# A nanobody against a Chloroflexota TRAM domain

An arginine stands in a loop of the TRAM domain-containing protein from Chloroflexota, a long, charged side chain beside strands rich in aromatic and aliphatic residues. This protein was the target for a nanobody (VHH) altered in steps, each made on the best design so far, called the parent. All structures and effects on binding came from computation, and none was measured at the bench.

Target sequence: MAIYKVSYVVIGRAHPGTIVNLDHRPGAGERVTLGDEDFIVVEVIDLMPPRGDFHFIHATCRPLNENEK

Starting nanobody: QVQLVESGGGLVQPGGSLRLSCAASGFTFSDYLMTWVRQAPGKGPEWIADIWFDGDTARDDSTKGRFTISRDNAKNTLYLQMTSLKPEDTALYYCTATRFPIYPGGRSPEYRGPGTQVTVSS

Computed backbone of the complex, before any changes:
Amino acid sequence: MAIYKVSYVVIGRAHPGTIVNLDHRPGAGERVTLGDEDFIVVEVIDLMPPRGDFHFIHATCRPLNENEK
Amino acid sequence: QVQLVESGGGLVQPGGSLRLSCAASGFTFSDYLMTWVRQAPGKGPEWIADIWFDGDTARDDSTKGRFTISRDNAKNTLYLQMTSLKPEDTALYYCTATRFPIYPGGRSPEYRGPGTQVTVSS
Repeated sequence: MAIYKVSYVVIGRAHPGTIVNLDHRPGAGERVTLGDEDFIVVEVIDLMPPRGDFHFIHATCRPLNENEK
Repeated sequence: QVQLVESGGGLVQPGGSLRLSCAASGFTFSDYLMTWVRQAPGKGPEWIADIWFDGDTARDDSTKGRFTISRDNAKNTLYLQMTSLKPEDTALYYCTATRFPIYPGGRSPEYRGPGTQVTVSS
């Protein structure tokens, strides 16, 4: 069973980011909650080829626009 | 100053065992993904195993069941227990340390040690 180690990083403001285990690869355009705030994933890249059952994902997020709030 | 120093390599007969250590200093060891890699002469680097800061491990299938990665965060030390060694395991073994989360653009600092030689021969 695949395990996705996902590093979420926020651009456009200070935010600590987070690392989570998911059972799927996050998609661009996806809304994600990091702490008590929502963001939109804008870019998803593989950091390295899968190793064992693990996939290594970096997801860059942005704050919501006014019409997304 | 970041430092990774491997030890425990040497000459061993086929079927033998070795335990490699990677002593770390200069960073918060418990925040890093630790990895063992080996490189035989004339070949590219070959990933062996990862151990994450949350304790999750991943191992290459070719050494699965013979090699076990572990870490002792109190001693800032990474280990690789090798058993049933074969001549094809002969290589320079080194550790790496990678910080998560990654910088924007998907790049993360990676530190690596000089390695310790493992030679499996009669």

Numbering runs sequentially along each chain and follows no antibody scheme. Every change was made in the binder.

## The CDR loops

The first step combined F53L and A58N in CDR2. The starting design could not be placed reliably on the target, so none of its residues had known partners. The pair was predicted to weaken binding, and the variant's placement was also uncertain.

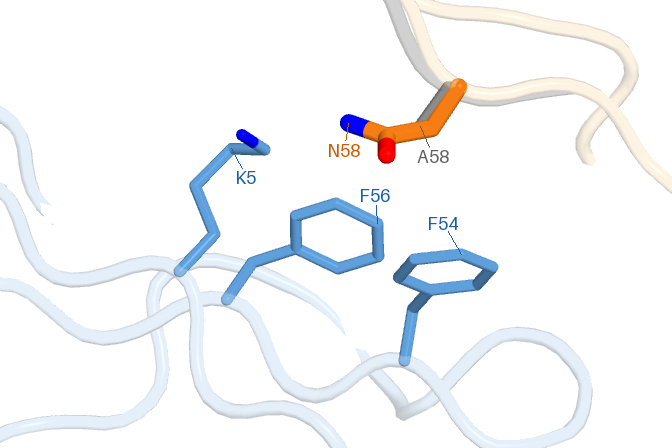
A58N near target Lys5, Phe54 and Phe56, with the old binder laid onto the new pose, the old side chain gray, the new one orange and target residues blue. Dashes in these pictures mark polar contacts in a single prediction; a bond that most other predictions lack is treated as absent in the text.

Step 2 joined T35I in CDR1 to F100W in CDR3, removing a hydroxyl and enlarging a ring. Predicted binding weakened, with no dependable structure to show why.

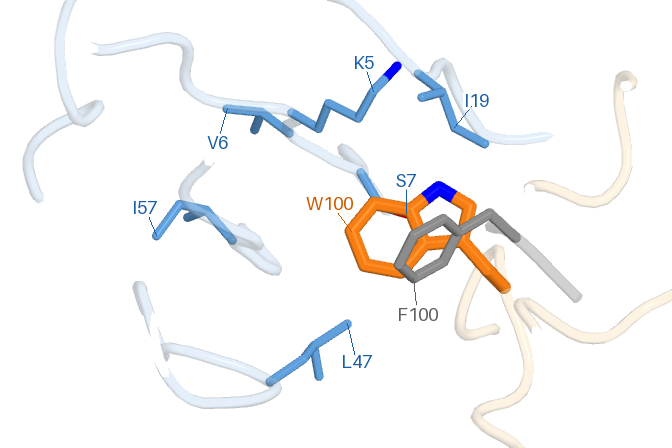
F100W with target Lys5, Ser7, Ile19 and Leu47.

In step 3, W52D and A58N made CDR2 more polar. Together they were expected to weaken binding, and the contacts stayed unresolved.

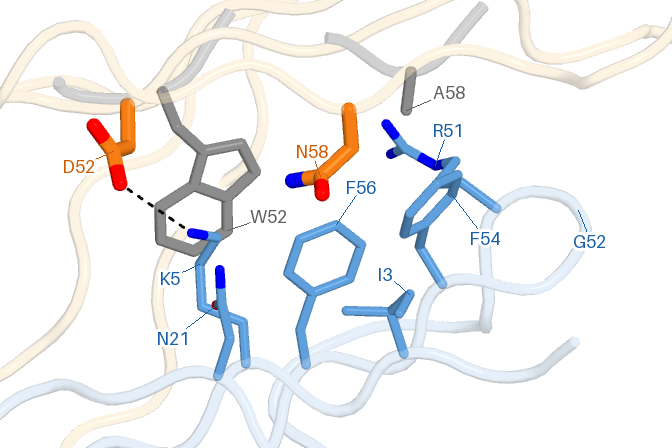
W52D and A58N near target Lys5, Arg51, Phe54 and Phe56.

Step 4, P101F, exchanged a CDR3 proline for an aromatic residue. Computed binding was essentially unchanged. No clear binding mode emerged, and the parent was kept.

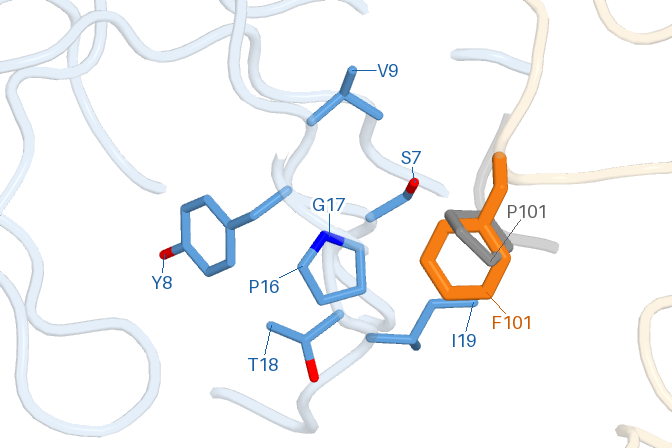
P101F beside target Ser7, Val9, Gly17 and Ile19.

D54Q and F100I, in step 5, removed a charge from CDR2 and a ring from CDR3. Binding was predicted to weaken, though neither change could be singled out.

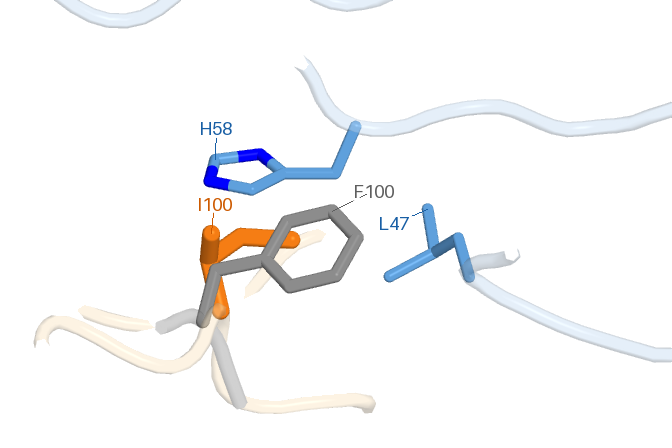
F100I near target Leu47 and His58, with the old binder laid onto the new pose.

Step 6 paired T57W in CDR2 with F100H. This combination weakened modelled binding and left the complex too uncertain to interpret.

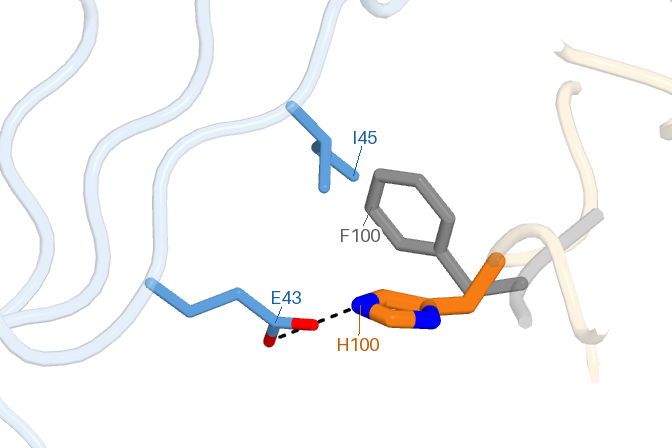
F100H near target Glu43 and Ile45, with the old binder laid onto the new pose.

Step 7 made T57I alone, keeping the branched shape of threonine without its hydroxyl. The change was predicted to strengthen binding and entered the parent. The nanobody could now be placed, with its new isoleucine just grazing target Phe54. So light a touch hardly explained the gain, and an effect on the shape of CDR2 was one possibility.

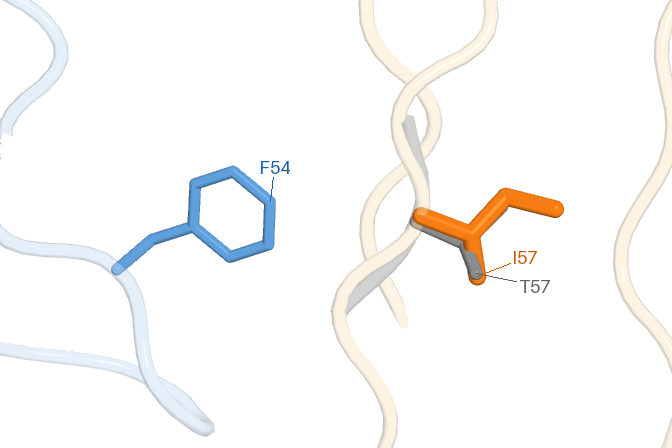
T57I beside target Phe54.

## The hydrophobic face around target Leu47 and Ile19

Step 8, T98F, replaced a CDR3 threonine that only brushed target Met48. Predicted binding strengthened greatly, and the change was carried forward. The new ring lay against target Leu47 and Met48, while binder Leu33 gained contact with target Phe56 and binder Phe100 with target Lys5. The larger side chain probably covered nonpolar surface that threonine could scarcely reach, helping its neighbours settle as well.

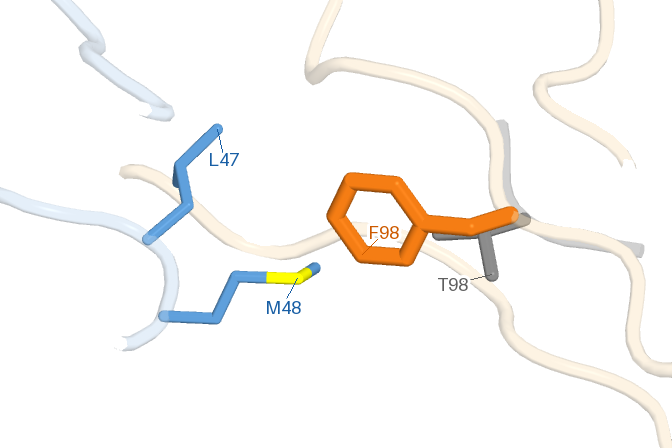
T98F with target Leu47 and Met48.

Step 9 combined I102V and G106H in CDR3. Binder Ile102 had skimmed target Val9, His15, Pro16 and Gly17, and binder Gly106 had just reached target His58. Modelled binding stayed about level, so neither change was kept. The valine rested on target Ile19, and the histidine found no steady partner. The changes may have been individually neutral or may have cancelled.

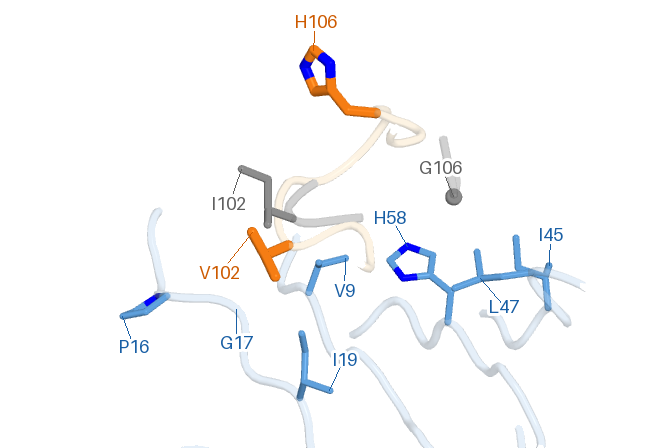
I102V and G106H with target Val9, Gly17, Ile19 and His58.

In step 10, F53Y added a hydroxyl to a ring that lay on target Ile19. It made little difference to predicted binding and was not adopted. Tyrosine preserved the contact, and binder Ile102 also settled against target Ile19. The ring common to both residues seemed to be the useful part.

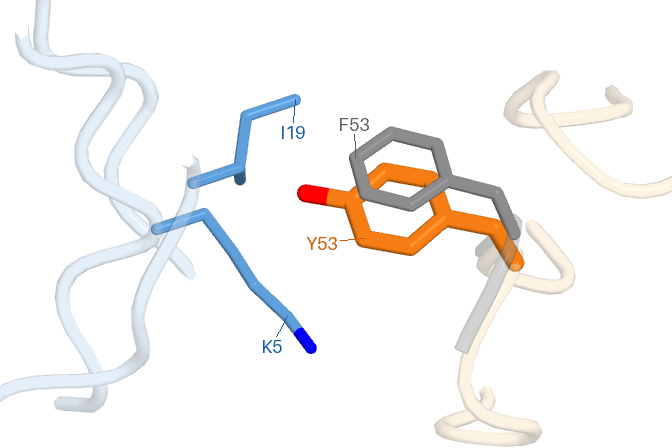
F53Y beside target Lys5 and Ile19.

Step 11, G106D, put an acid in place of the glycine that grazed target His58. Binding was predicted to weaken sharply. The aspartate made no lasting contact, but CDR3 shifted: binder Phe98 and Pro101 left target Leu47, and binder Phe100 left target Lys5. The proline moved onto target Gly17 and Ile19, and binder Ile102 formed a backbone hydrogen bond to target Ser7. Lost packing around the target leucine was a plausible cost, although the contacts did not reveal why aspartate provoked the shift.

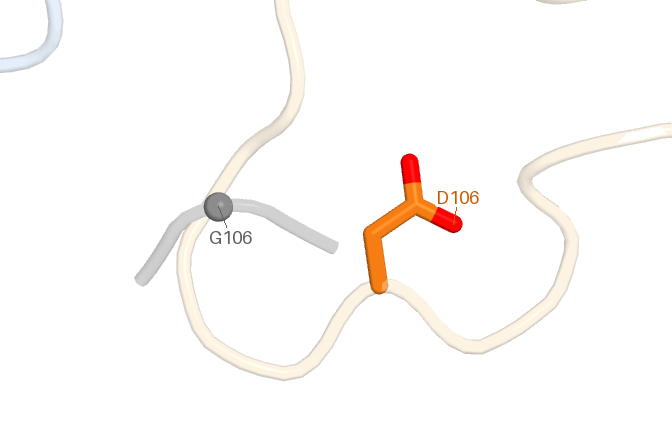
G106D, with the old binder laid onto the new pose and no target residue close enough to draw.

## The target's Arg51 loop and the neighbouring strands

Step 12 made A58N alone, at an alanine that sat against target Phe54. The change weakened computed binding. Yet asparagine kept that contact and added hydrogen bonds to the backbone of target Arg51 and Asp53, so the contacts did not account for the loss. An amide must shed water to form such bonds, and in this parent the exchange may not have paid.

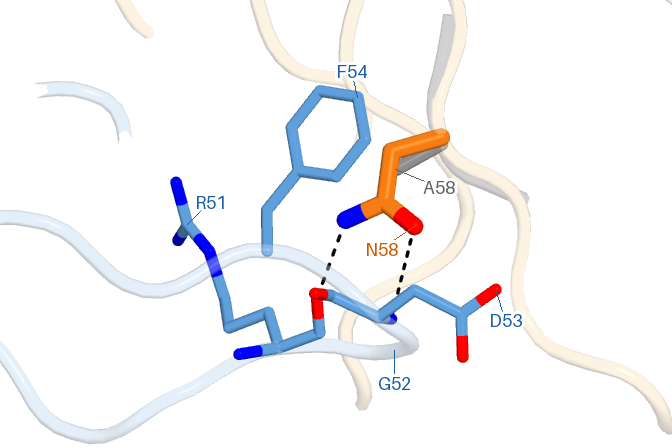
A58N with target Arg51, Gly52, Asp53 and Phe54.

D50W, in step 13, replaced the CDR2 aspartate that formed a salt bridge with target Arg51. A large weakening was predicted, and the nanobody could no longer be placed with confidence. Tryptophan removed the arginine's countercharge and added considerable bulk, either of which could have disrupted the interface.

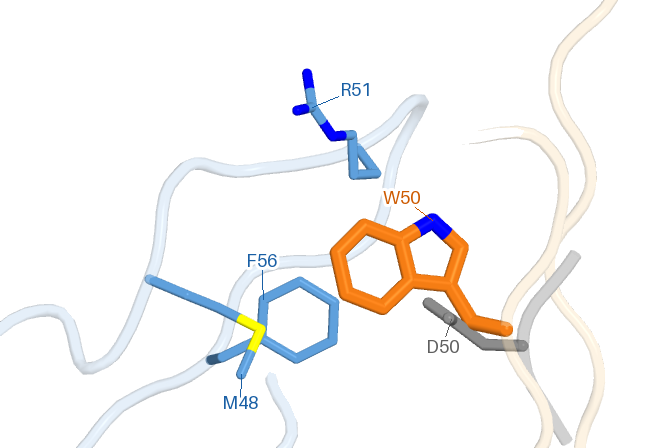
D50W near target Met48, Arg51 and Phe56.

Step 14 joined A58D to F100H. The alanine had touched target Phe54, while binder Phe100 had nestled among target Lys5, Ser7, Ile19, Leu47 and Phe56. The pair was expected to weaken binding severely, and no reliable arrangement remained. A smaller, more polar ring probably suited that largely nonpolar patch poorly. Every variant that replaced binder Phe100 had fared worse, but each also carried another change, so its role was never isolated.

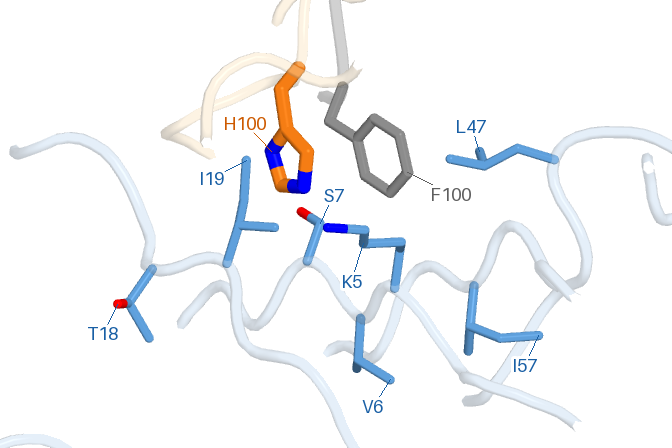
F100H among target Lys5, Ser7, Ile19 and Leu47, with the variant laid onto the earlier design's pose.

Step 15, P101V, altered a proline that leaned on target Leu47 and His58 and made a backbone hydrogen bond to target Ser7. Predicted binding weakened. Valine gave up those interactions for contact with target Ile19, and binder Phe100 reached target Val6. Proline restricts the backbone, and it may have held this stretch of CDR3 in register with the target strand.

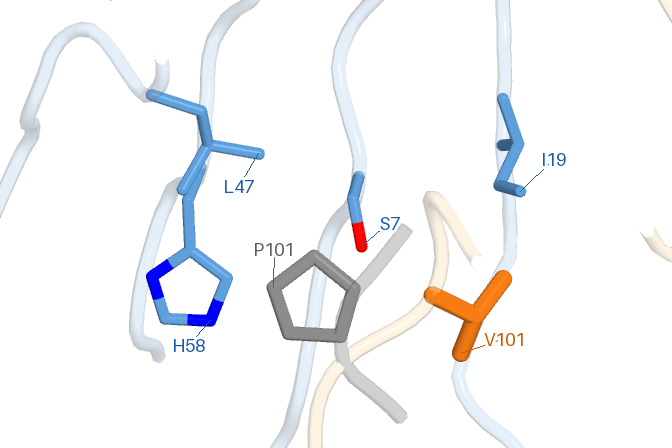
P101V with target Ser7, Ile19, Leu47 and His58.

## CDR2 against target Lys5 and Phe54

In step 16, W52D replaced a tryptophan that lay across target Lys5, Phe54 and Phe56. Binding was predicted to remain much the same, and the parent stayed. The aspartate touched the lysine and formed a salt bridge with it. Binder Asp50 gained contact with target Phe54, while binder Asp56 lost its packing against the lysine. A charge pair apparently made up for the missing aromatic surface.

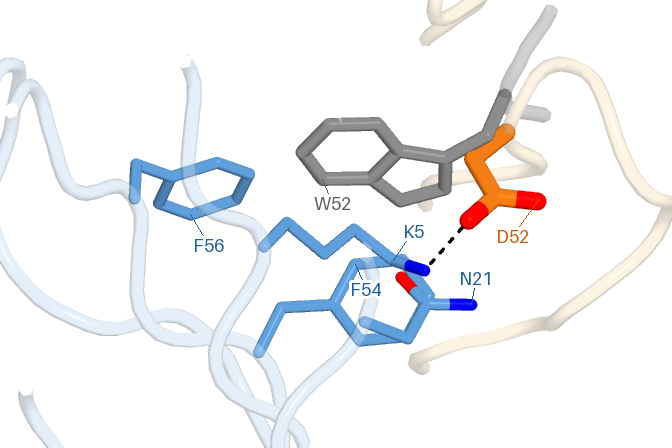
W52D with target Lys5, Asn21, Phe54 and Phe56.

Step 17 combined W52F, at the same tryptophan, with G106N, at the glycine near target His58. Together they strengthened modelled binding, and both passed into the parent. Phenylalanine retained the tryptophan's partners, whereas asparagine had no stable contact. Binder Leu33 met target Met48 and binder Ile102 met target Ile19, but packing was lost between binder Asp56 and target Lys5 and between binder Pro104 and target Val9. The smaller ring may have allowed a closer fit, although the credit could not be divided between the changes.

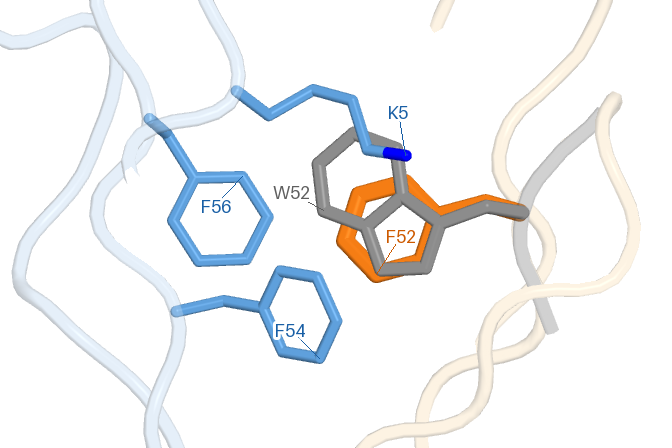
W52F against target Lys5, Phe54 and Phe56.

Step 18 brought F53L together with S108P in CDR3. The phenylalanine had rested on target Ile19, and the serine had no consistent partner. The prediction was for much weaker binding. Leucine scarcely reached the target isoleucine, and proline made no steady contact. Binder Leu33, Phe98 and Phe100 parted from target Phe56, Leu47 and Lys5, respectively. New contacts from binder Asp56, Pro101 and Ile102 to target Lys5, Val9 and Leu47, in that order, evidently did not compensate. Either the missing ring or a stiffened CDR3 could have unseated the binder.

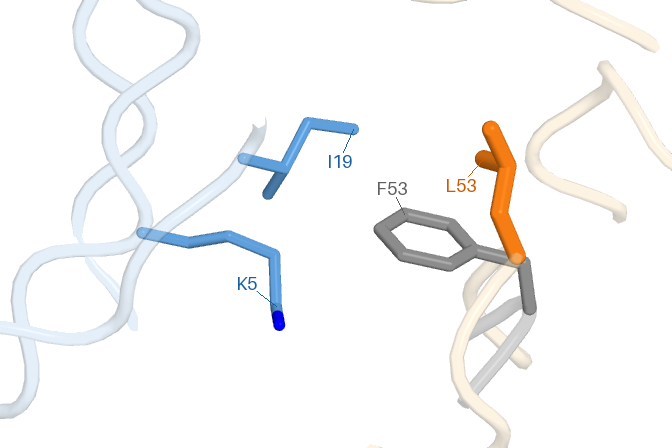
F53L beside target Lys5 and Ile19.

Step 19 paired A58N, at the alanine against target Phe54, with N106E, at an asparagine lacking a steady partner. The changes were predicted to strengthen binding, and both were kept. Binder Asn58 again touched target Phe54 and hydrogen-bonded to the backbone of target Arg51 and Asp53, while the glutamate held no lasting contact. Binder Thr35 gained a hydrogen bond to target Arg51, and binder Leu33 lost touch with target Met48. Since A58N alone had been unfavourable in step 12, the difference could have come from the glutamate, the altered parent or both.

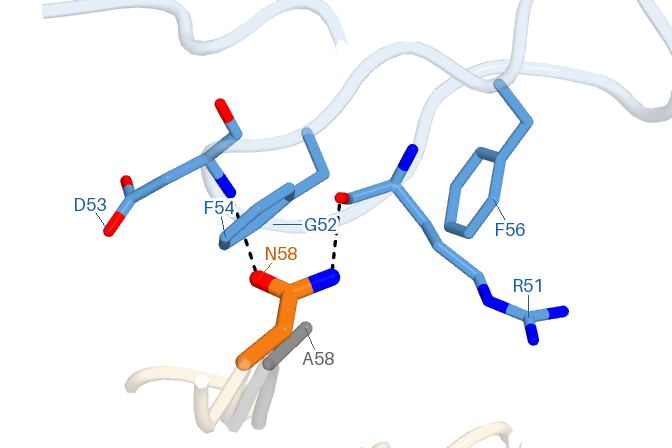
A58N with target Arg51, Asp53, Phe54 and Phe56.

## The whole interface

The design from step 19 was the best overall and was predicted to bind far more strongly than the start, with a confidently modelled interface. It carried W52F, T57I, A58N, T98F and G106E.

Final nanobody: QVQLVESGGGLVQPGGSLRLSCAASGFTFSDYLMTWVRQAPGKGPEWIADIFFDGDINRDDSTKGRFTISRDNAKNTLYLQMTSLKPEDTALYYCTAFRFPIYPGERSPEYRGPGTQVTVSS

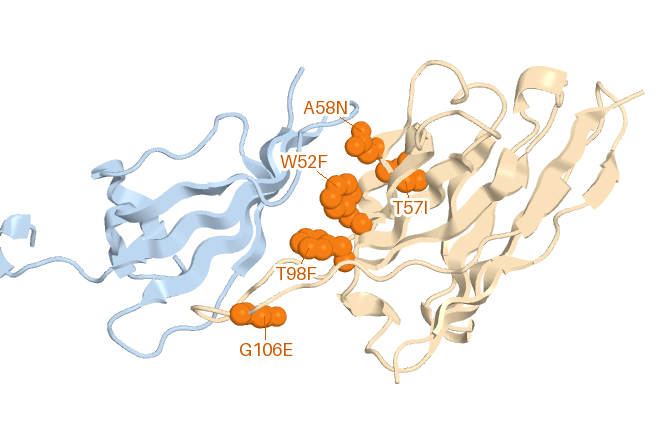
The final complex, with the target pale blue, the binder pale orange and the side chains that differ from the start as orange spheres.

The predictions favoured a binder that covered the target's nonpolar face with rings. In CDR3, these were Phe98 on target Leu47 and Met48, the clearest single gain, and Phe100 among target Lys5, Ile19, Leu47 and Phe56, followed by Pro101 with its backbone bond to target Ser7. In CDR2, phenylalanine or tyrosine at position 53 suited target Ile19, and isoleucine was preferred to threonine at 57. Binder position 52 was more tolerant, with phenylalanine in the best design.

Polar groups completed the modelled interface. Binder Asp50 and Thr35 held target Arg51, with framework Trp47 lying alongside, and binder Asp54 and Asp56 formed salt bridges with target Lys5. Asparagine at binder position 58 was favoured only in the final combination.

The predictions argued against trading binder Asp50 for a bulky ring, Pro101 for valine or Gly106 for aspartate, even though the best design had glutamate at that last position. With less certainty, because the changes came in pairs, they also disfavoured replacing binder Phe100, removing the ring at 53 or placing proline at 108.